# Designing a minibinder for DnaJ homolog subfamily B member 9

How do you cover a surface that is both greasy and charged? The site considered here, on DnaJ homolog subfamily B member 9, mixes aromatic rings and leucines with lysines, arginine and acidic side chains. A binder has to shield the nonpolar parts from water without burying charges that have no partner.

Our minibinder has 76 residues in three helices. Every structure and every verdict on binding here is computed, not measured.

Target sequence: MGKDYYKILGIPSGANEDEIKKAYRKMALKYHPDKNKEPNAEEKFKEIAEAYDVLSDPKKRGLYDQYGEEGLKSGGGSSGGSSGSFHYTFHGDPHATFAGLG

Starting binder: SEIEEDFRELREFIFYARRSRGKREYALIMAHPAAIAIFDIRRHLRRSGRPSLRHMREVRALKNELMRIVREVLSQ

Here is the predicted structure of the unmutated complex.
């Protein structure tokens, strides 16, 4: 029921943080709309970003592993929310992430 | 090798982030894996007993380019 984020990234459900990061890097490049001209490339690109947003955050991953996608949306009782159009955000501070490159 | 693959991916992430500067969301989606690649390359170089000067210079140059792109995109 709902999206299988591990399948979207092409990794097993027991994957560690490094495996998740490496899968995200490869899949994001594979489906970038300027590189991949398949009709569904943009949709897959957004799904890959959503999968990483959930799986890279230990709290979200824990909720997802326990309750599936429903555990992430509106307290688990409301599925299929409007996340489909802008369904991911950087959940940390992107300034903090990139400042660490420093 | 693993580090050369990381550099190849990093160059591609930066290329697509730069092409996507007019689309903030797309640029940031590419900048994230670029940042991850930079951290991984830096970790590899720190663990190396004799890190390549070429690799050290290249990762610094690519990090500077990524930061220029990110700052431009976040200031829009």
């Amino acid at each position: 029921m709902g999206k299988d984020y591990y399948k979207i990234l092409g990794i097993p459900s027991g994957a560690n943080e490094d495996e998740i990061k490496k899968a995200y890097r490869k899949m994001a490049l594979k489906y970038h709309p300027d590189k991949n001209k398949e009709p569904n490339a943009e949709e897959k690109f957004k799904e890959i970003a959503e999968a990483y947003d959930v799986l890279s955050d230990p709290k979200k991953r824990g909720l997802y592993d326990q309750y599936g996608e429903e555990g992430l949306k509106s307290g688990g009782g409301s599925s299929g929310g409007s996340s489909g159009s802008f369904h991911y955000t950087f959940h940390g501070d992107p300034h903090a992430t990139f400042a660490g490159l420093g | 090798s693993e580090i050369e693959e990381d550099f190849r991916e990093l160059r591609e992430f930066i290329f697509y982030a730069r092409r996507s500067r007019g689309k903030r969301e797309y640029a940031l989606i590419m900048a994230h894996p670029a940042a991850i690649a930079i951290f991984d390359i830096r970790r590899h170089l720190r663990r190396s007993g004799r890190p390549s000067l070429r690799h050290m210079r290249e990762v610094r140059a690519l990090k500077n380019e990524l930061m220029r792109i990110v700052r431009e995109v976040l200031s829009q």

Each step makes one or more replacements in the template, meaning the best design so far, and is judged against it. Replacements are always in the binder.

Step 1. P33A replaces a proline in helix 2 that rests against target Y24. Predicted affinity is much higher, and this variant becomes the template. The alanine packs against target R25, while binder M30, H32 and I36 pick up target L29, T97 and Y24, respectively. A salt bridge to target D34 and a hydrogen bond to target Y24 are lost. Proline cannot donate a helical backbone hydrogen bond, so alanine probably lets the helix settle more comfortably.

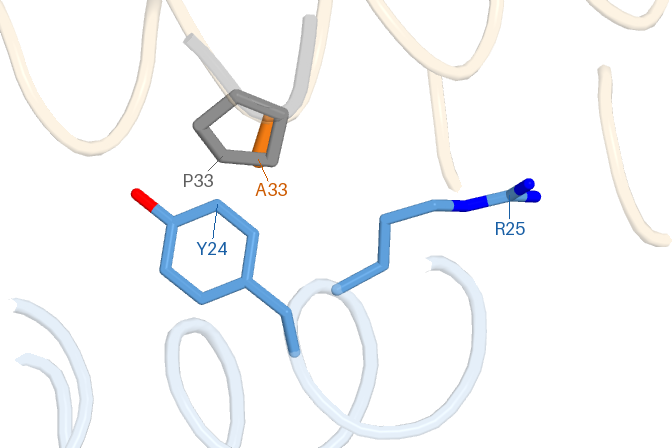
P33A beside target Y24 and R25, with the old side chain in gray, the new one in orange and target residues in blue. Dashes in these pictures mark polar contacts in a single prediction; some don't hold up in repeat predictions, and the text doesn't count them.

Step 2. Y16N/E25N changes a helix 1 tyrosine lying against target L29, H32, D34 and K35, and a helix 2 glutamate touching target T89. The predicted loss is large. N16 keeps only target H32, and N25 just grazes target Y88. Losing the broad aromatic ring is a plausible cause, though this pair cannot separate the two effects.

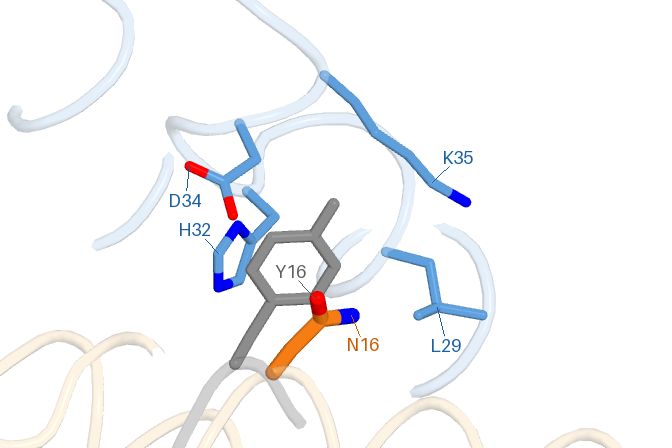
Y16N with target L29, H32, D34 and K35.

Step 3. I36M alters a helix 2 isoleucine nestled among target K21, Y24, R25 and Y52. Predicted binding is about the same, so the template keeps isoleucine. Methionine reaches the same neighbors, while contacts come and go elsewhere. A flexible nonpolar chain of similar volume seems an adequate substitute.

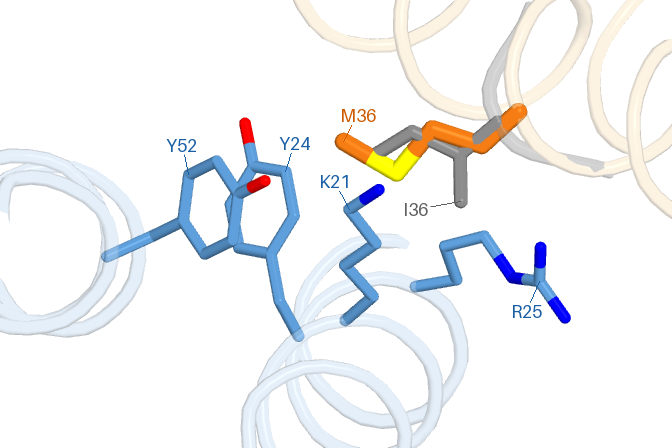
I36M among target K21, Y24, R25 and Y52.

Step 4. I36F puts a ring in place of that isoleucine, next to target K21, Y24, R25 and Y52. This variant scores below the template. Phenylalanine touches the same residues, so the contacts do not explain the drop. Its rigid bulk may fit less easily in these surroundings.

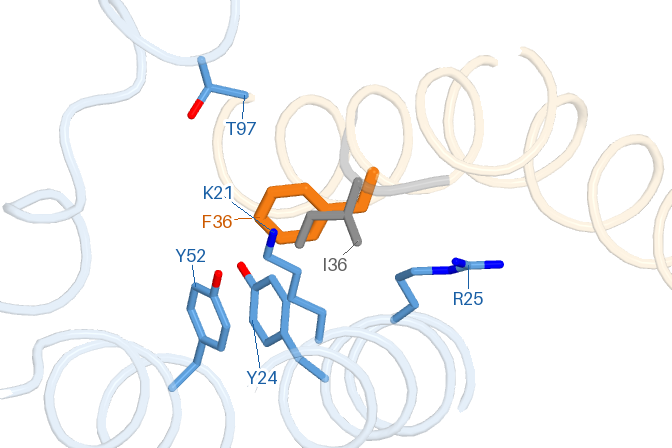
I36F among target K21, Y24, R25, Y52 and T97.

Step 5. R43N removes a helix 2 arginine that forms a salt bridge with target D18. Predicted affinity is essentially unchanged, and the template stands. The shorter, neutral asparagine finds no lasting partner on the target. The bridge appears dispensable, as ion pairs often are when water competes for both charges.

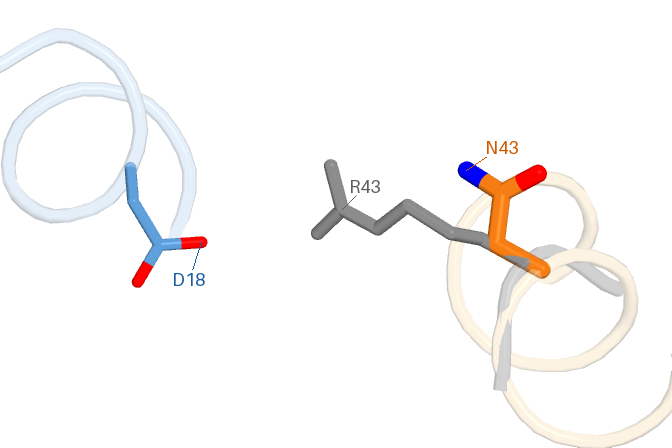
R43N and target D18.

Step 6. Y26A trims a helix 2 tyrosine that lies against target P33, E42 and F45 and hydrogen bonds to that glutamate. The modelled interface deteriorates. Alanine retains only the contact with target F45. Tyrosine likely suits this spot because its ring covers nonpolar surface while its hydroxyl meets a carboxylate.

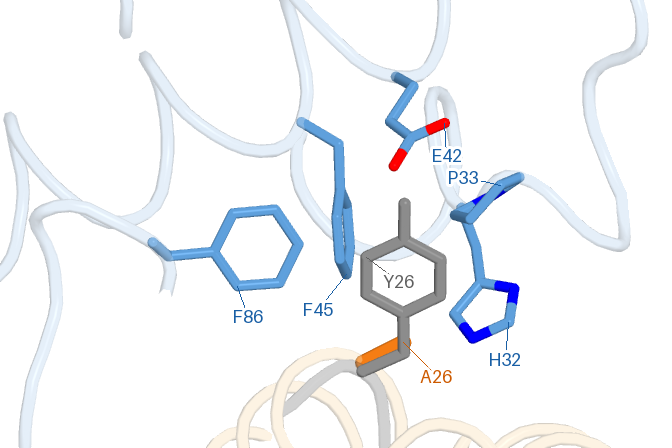
Y26A with target H32, P33, E42, F45 and F86.

Step 7. A35Y/D40E changes two helix 2 residues: an alanine against target F98 and L101, and an aspartate that pairs with target R25 while sitting near the like charge of target D18. Predicted binding is weaker. Y35 keeps the alanine's partners, but E40 loses the salt bridge and stays near D18, and binder F39 parts from target G100 and L101. Crowding by tyrosine, the missing bridge or both could be responsible.

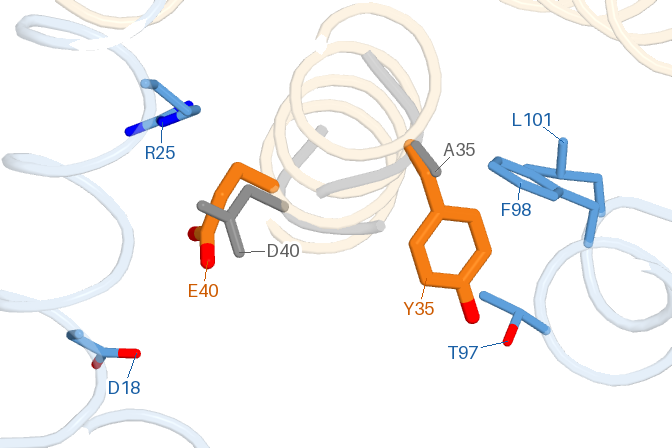
A35Y/D40E with target D18, R25, T97, F98 and L101.

Step 8. M30F replaces a helix 2 methionine tucked among target A28, L29, H32 and F45. The variant scores far below the template. It cannot be placed on the target with confidence, so there are no new contacts to interpret. The likely explanation is that methionine bends into a space that cannot take a rigid ring.

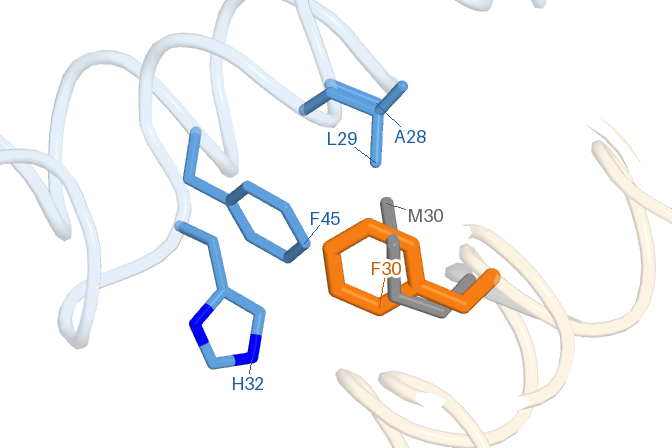
M30F with target A28, L29, H32 and F45.

Step 9. E9M removes the charge from a helix 1 position paired with target R25. Predicted affinity holds about level, and glutamate stays in the template. Methionine leans on target L29, and binder D6 also loses its bridge to R25. New nonpolar packing may offset the lost ion pairs.

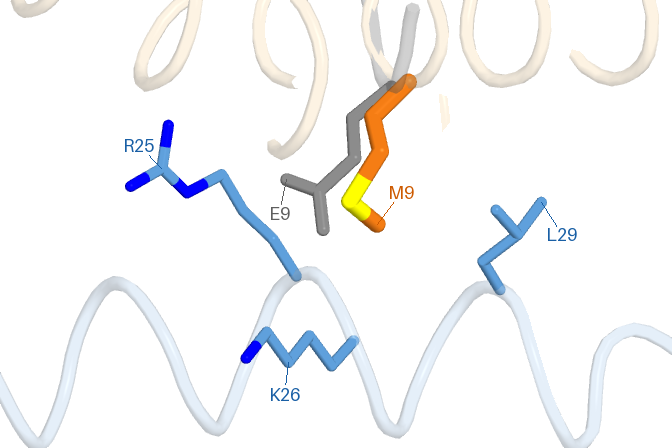
E9M near target R25, K26 and L29.

Step 10. D40W puts tryptophan in place of the aspartate that bridges to target R25 near target D18. Predicted binding is much weaker. The indole packs against D18 and cannot form the bridge, although binder R19 regains its pairing with target D34. Both variants that change position 40 lose its link to R25, suggesting that a short acid is useful here. Tryptophan's size may add to the cost.

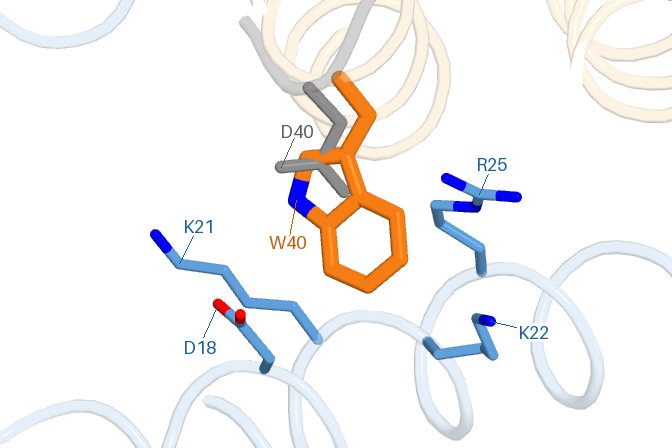
D40W with target D18, K21, K22 and R25.

Step 11. E25S shortens the glutamate that touches target T89. The variant scores about level with the template and is not carried forward. Serine contacts target F86 instead. This tolerance hints that Y16N was the costly part of step 2, although serine and asparagine need not behave alike at position 25.

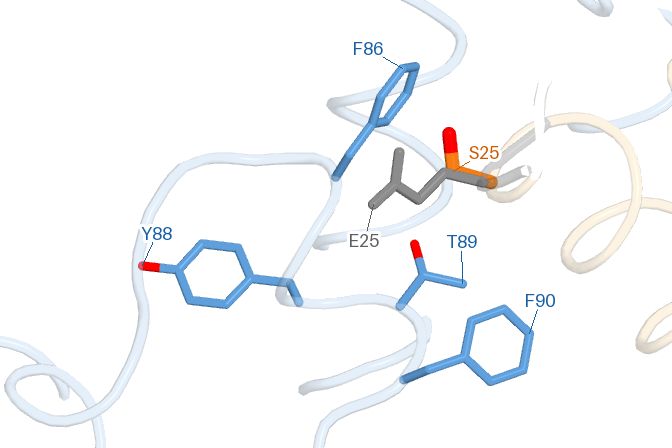
E25S near target F86, Y88, T89 and F90.

Step 12. F13A removes a helix 1 ring that lies across target R25 and L29. The result is a predicted gain, and the template now carries P33A/F13A. Alanine only brushes L29, but binder E9 now packs against that leucine and forms a salt bridge with target K26, while binder R19 pairs with target D34. Some packing is lost elsewhere. Perhaps the ring was keeping helix 1 from its charged partners.

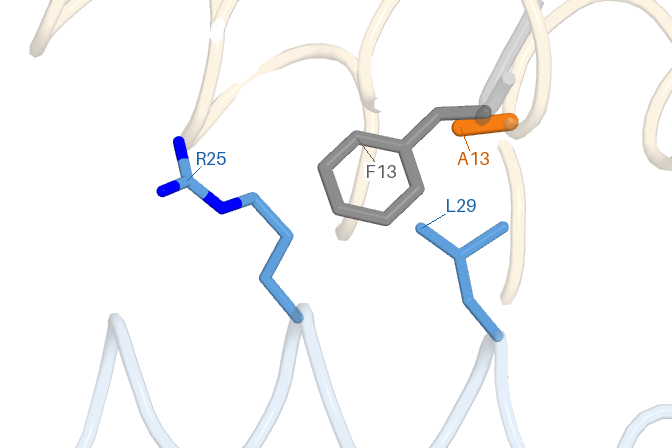
F13A beside target R25 and L29.

Step 13. I29F enlarges a helix 2 isoleucine surrounded by target Y24, F45, A49 and Y88, with its backbone hydrogen bonded to Y24. Predicted affinity is far lower. Phenylalanine keeps the other neighbors and reaches target F90, but loses both the packing and the hydrogen bond with Y24. The ring probably wedges this part of the helix out of position.

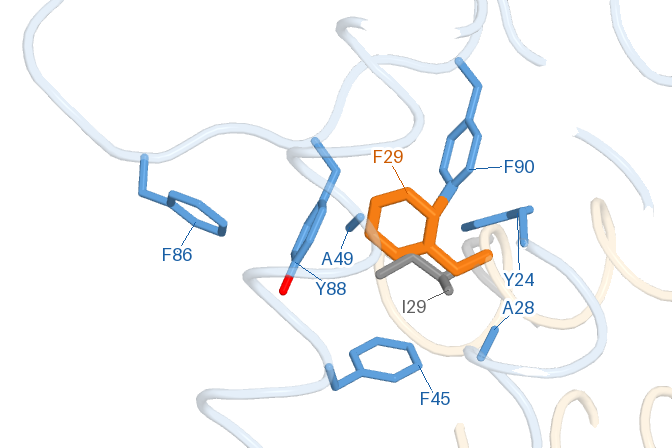
I29F among target Y24, A28, F45, A49, F86, Y88 and F90.

Step 14. M30F/I38V changes the methionine among target A28, L29, H32 and F45, together with a helix 2 isoleucine touching target L101. A large predicted loss follows, and no reliable bound arrangement emerges. M30F did the same alone in step 8, making it the likely cause. The effect of valine remains unknown.

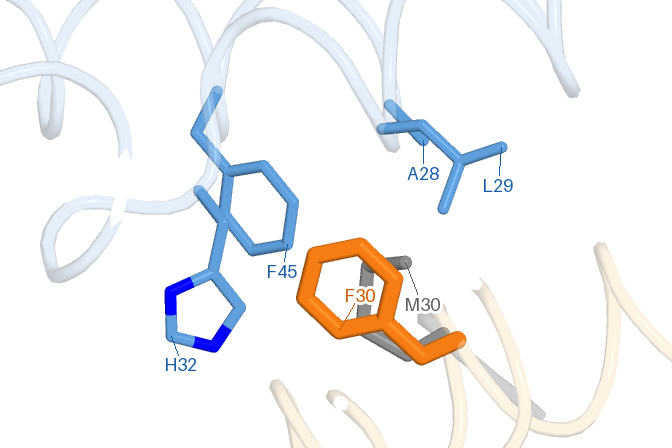
The M30F replacement beside target A28, L29, H32 and F45.

Step 15. I38F swaps the isoleucine against target L101 for a ring. Predicted binding is little changed, leaving the template as it is. Phenylalanine still meets L101, and binder R42 shifts its hydrogen bond from the backbone of target L101 to that of G100. This end of the target seems able to accommodate the extra bulk by trading contacts.

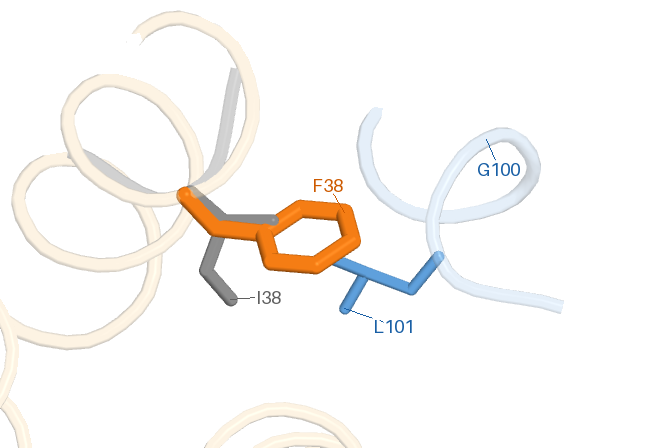
I38F beside target G100 and L101.

Step 16. E9Q neutralizes the glutamate that now bridges to target R25 and K26 and touches target L29. There is no clear predicted gain or loss, so glutamate stays. Glutamine hydrogen bonds to R25 and preserves the leucine contact. Together with E9M, this suggests that position 9 does not need a charge.

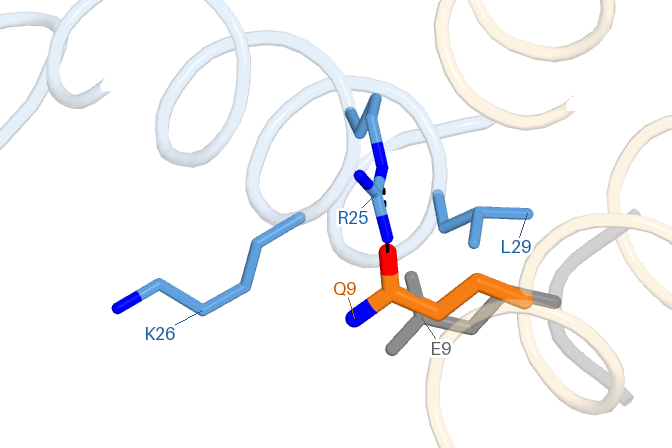
E9Q near target R25, K26 and L29.

Step 17. H32R/I36F replaces a helix 2 histidine against target Y24, Y52 and F90, and the isoleucine that now touches target K21 and Y24. The modelled interface improves, and both replacements are kept. R32 retains the histidine's neighbors while adding a hydrogen bond to target Y24 and a salt bridge to target D53. F36 touches target K21, Y24 and Y52, and binder E25 gains a hydrogen bond to the backbone of target F90. Since I36F alone was unfavorable in step 4, arginine's polar contacts are a tempting explanation. However, H32R is never tested alone and the template has since changed, so the credit belongs to the pair.

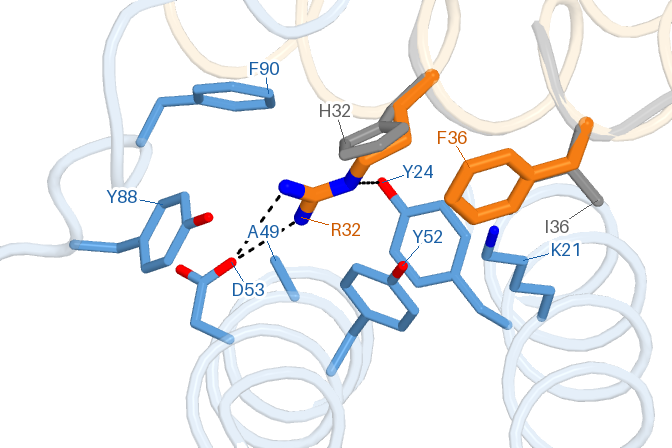
H32R/I36F with target K21, Y24, A49, Y52, D53, Y88 and F90.

The best design of the series carries F13A/H32R/P33A/I36F. Its predicted binding is far stronger than that of the start, and its interface is modelled with confidence.

Final binder: SEIEEDFRELREAIFYARRSRGKREYALIMARAAAFAIFDIRRHLRRSGRPSLRHMREVRALKNELMRIVREVLSQ

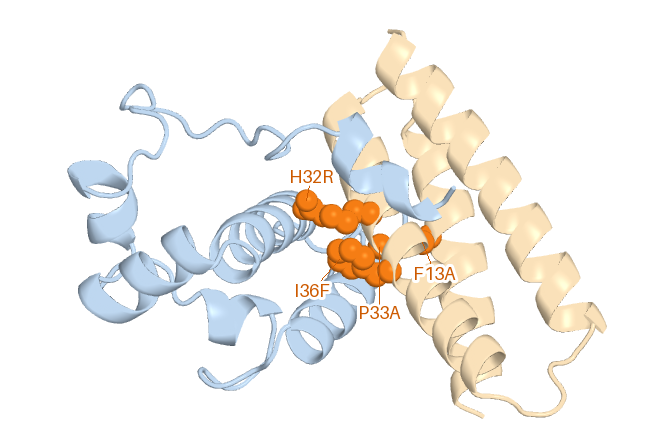
The final complex, with the target in pale blue, the binder in pale orange and side chains that differ from the start as orange spheres.

So what does this target want? The predictions favor a closely fitted helix 2 at the center of the interface. Binder I29 and M30 supply aliphatic side chains around target F45, and Y26 adds a ring with a hydroxyl for target E42. Position 33 favors alanine over proline, and position 40 favors a short acid facing target R25. Arginine at 32 and phenylalanine at 36 are favored together, covering target Y24 and Y52 while the arginine reaches target D53.

On the flanks, the predictions favor a small residue at binder position 13 and, less certainly, tyrosine at 16. In the final model, the acids of helix 1 face target K22, R25, K26 and K35, while binder A35 and M67 help cover target F98 and L101. Binder positions 9, 25, 38 and 43 tolerate the single replacements tried.

The changes to avoid, by these predictions, are phenylalanine at binder position 29 or 30, proline at 33, tryptophan at 40 and removal of the ring at 26. Simply adding hydrophobic bulk brings no predicted gain here: a side chain has to fit its space and leave the neighboring polar groups within reach of their partners.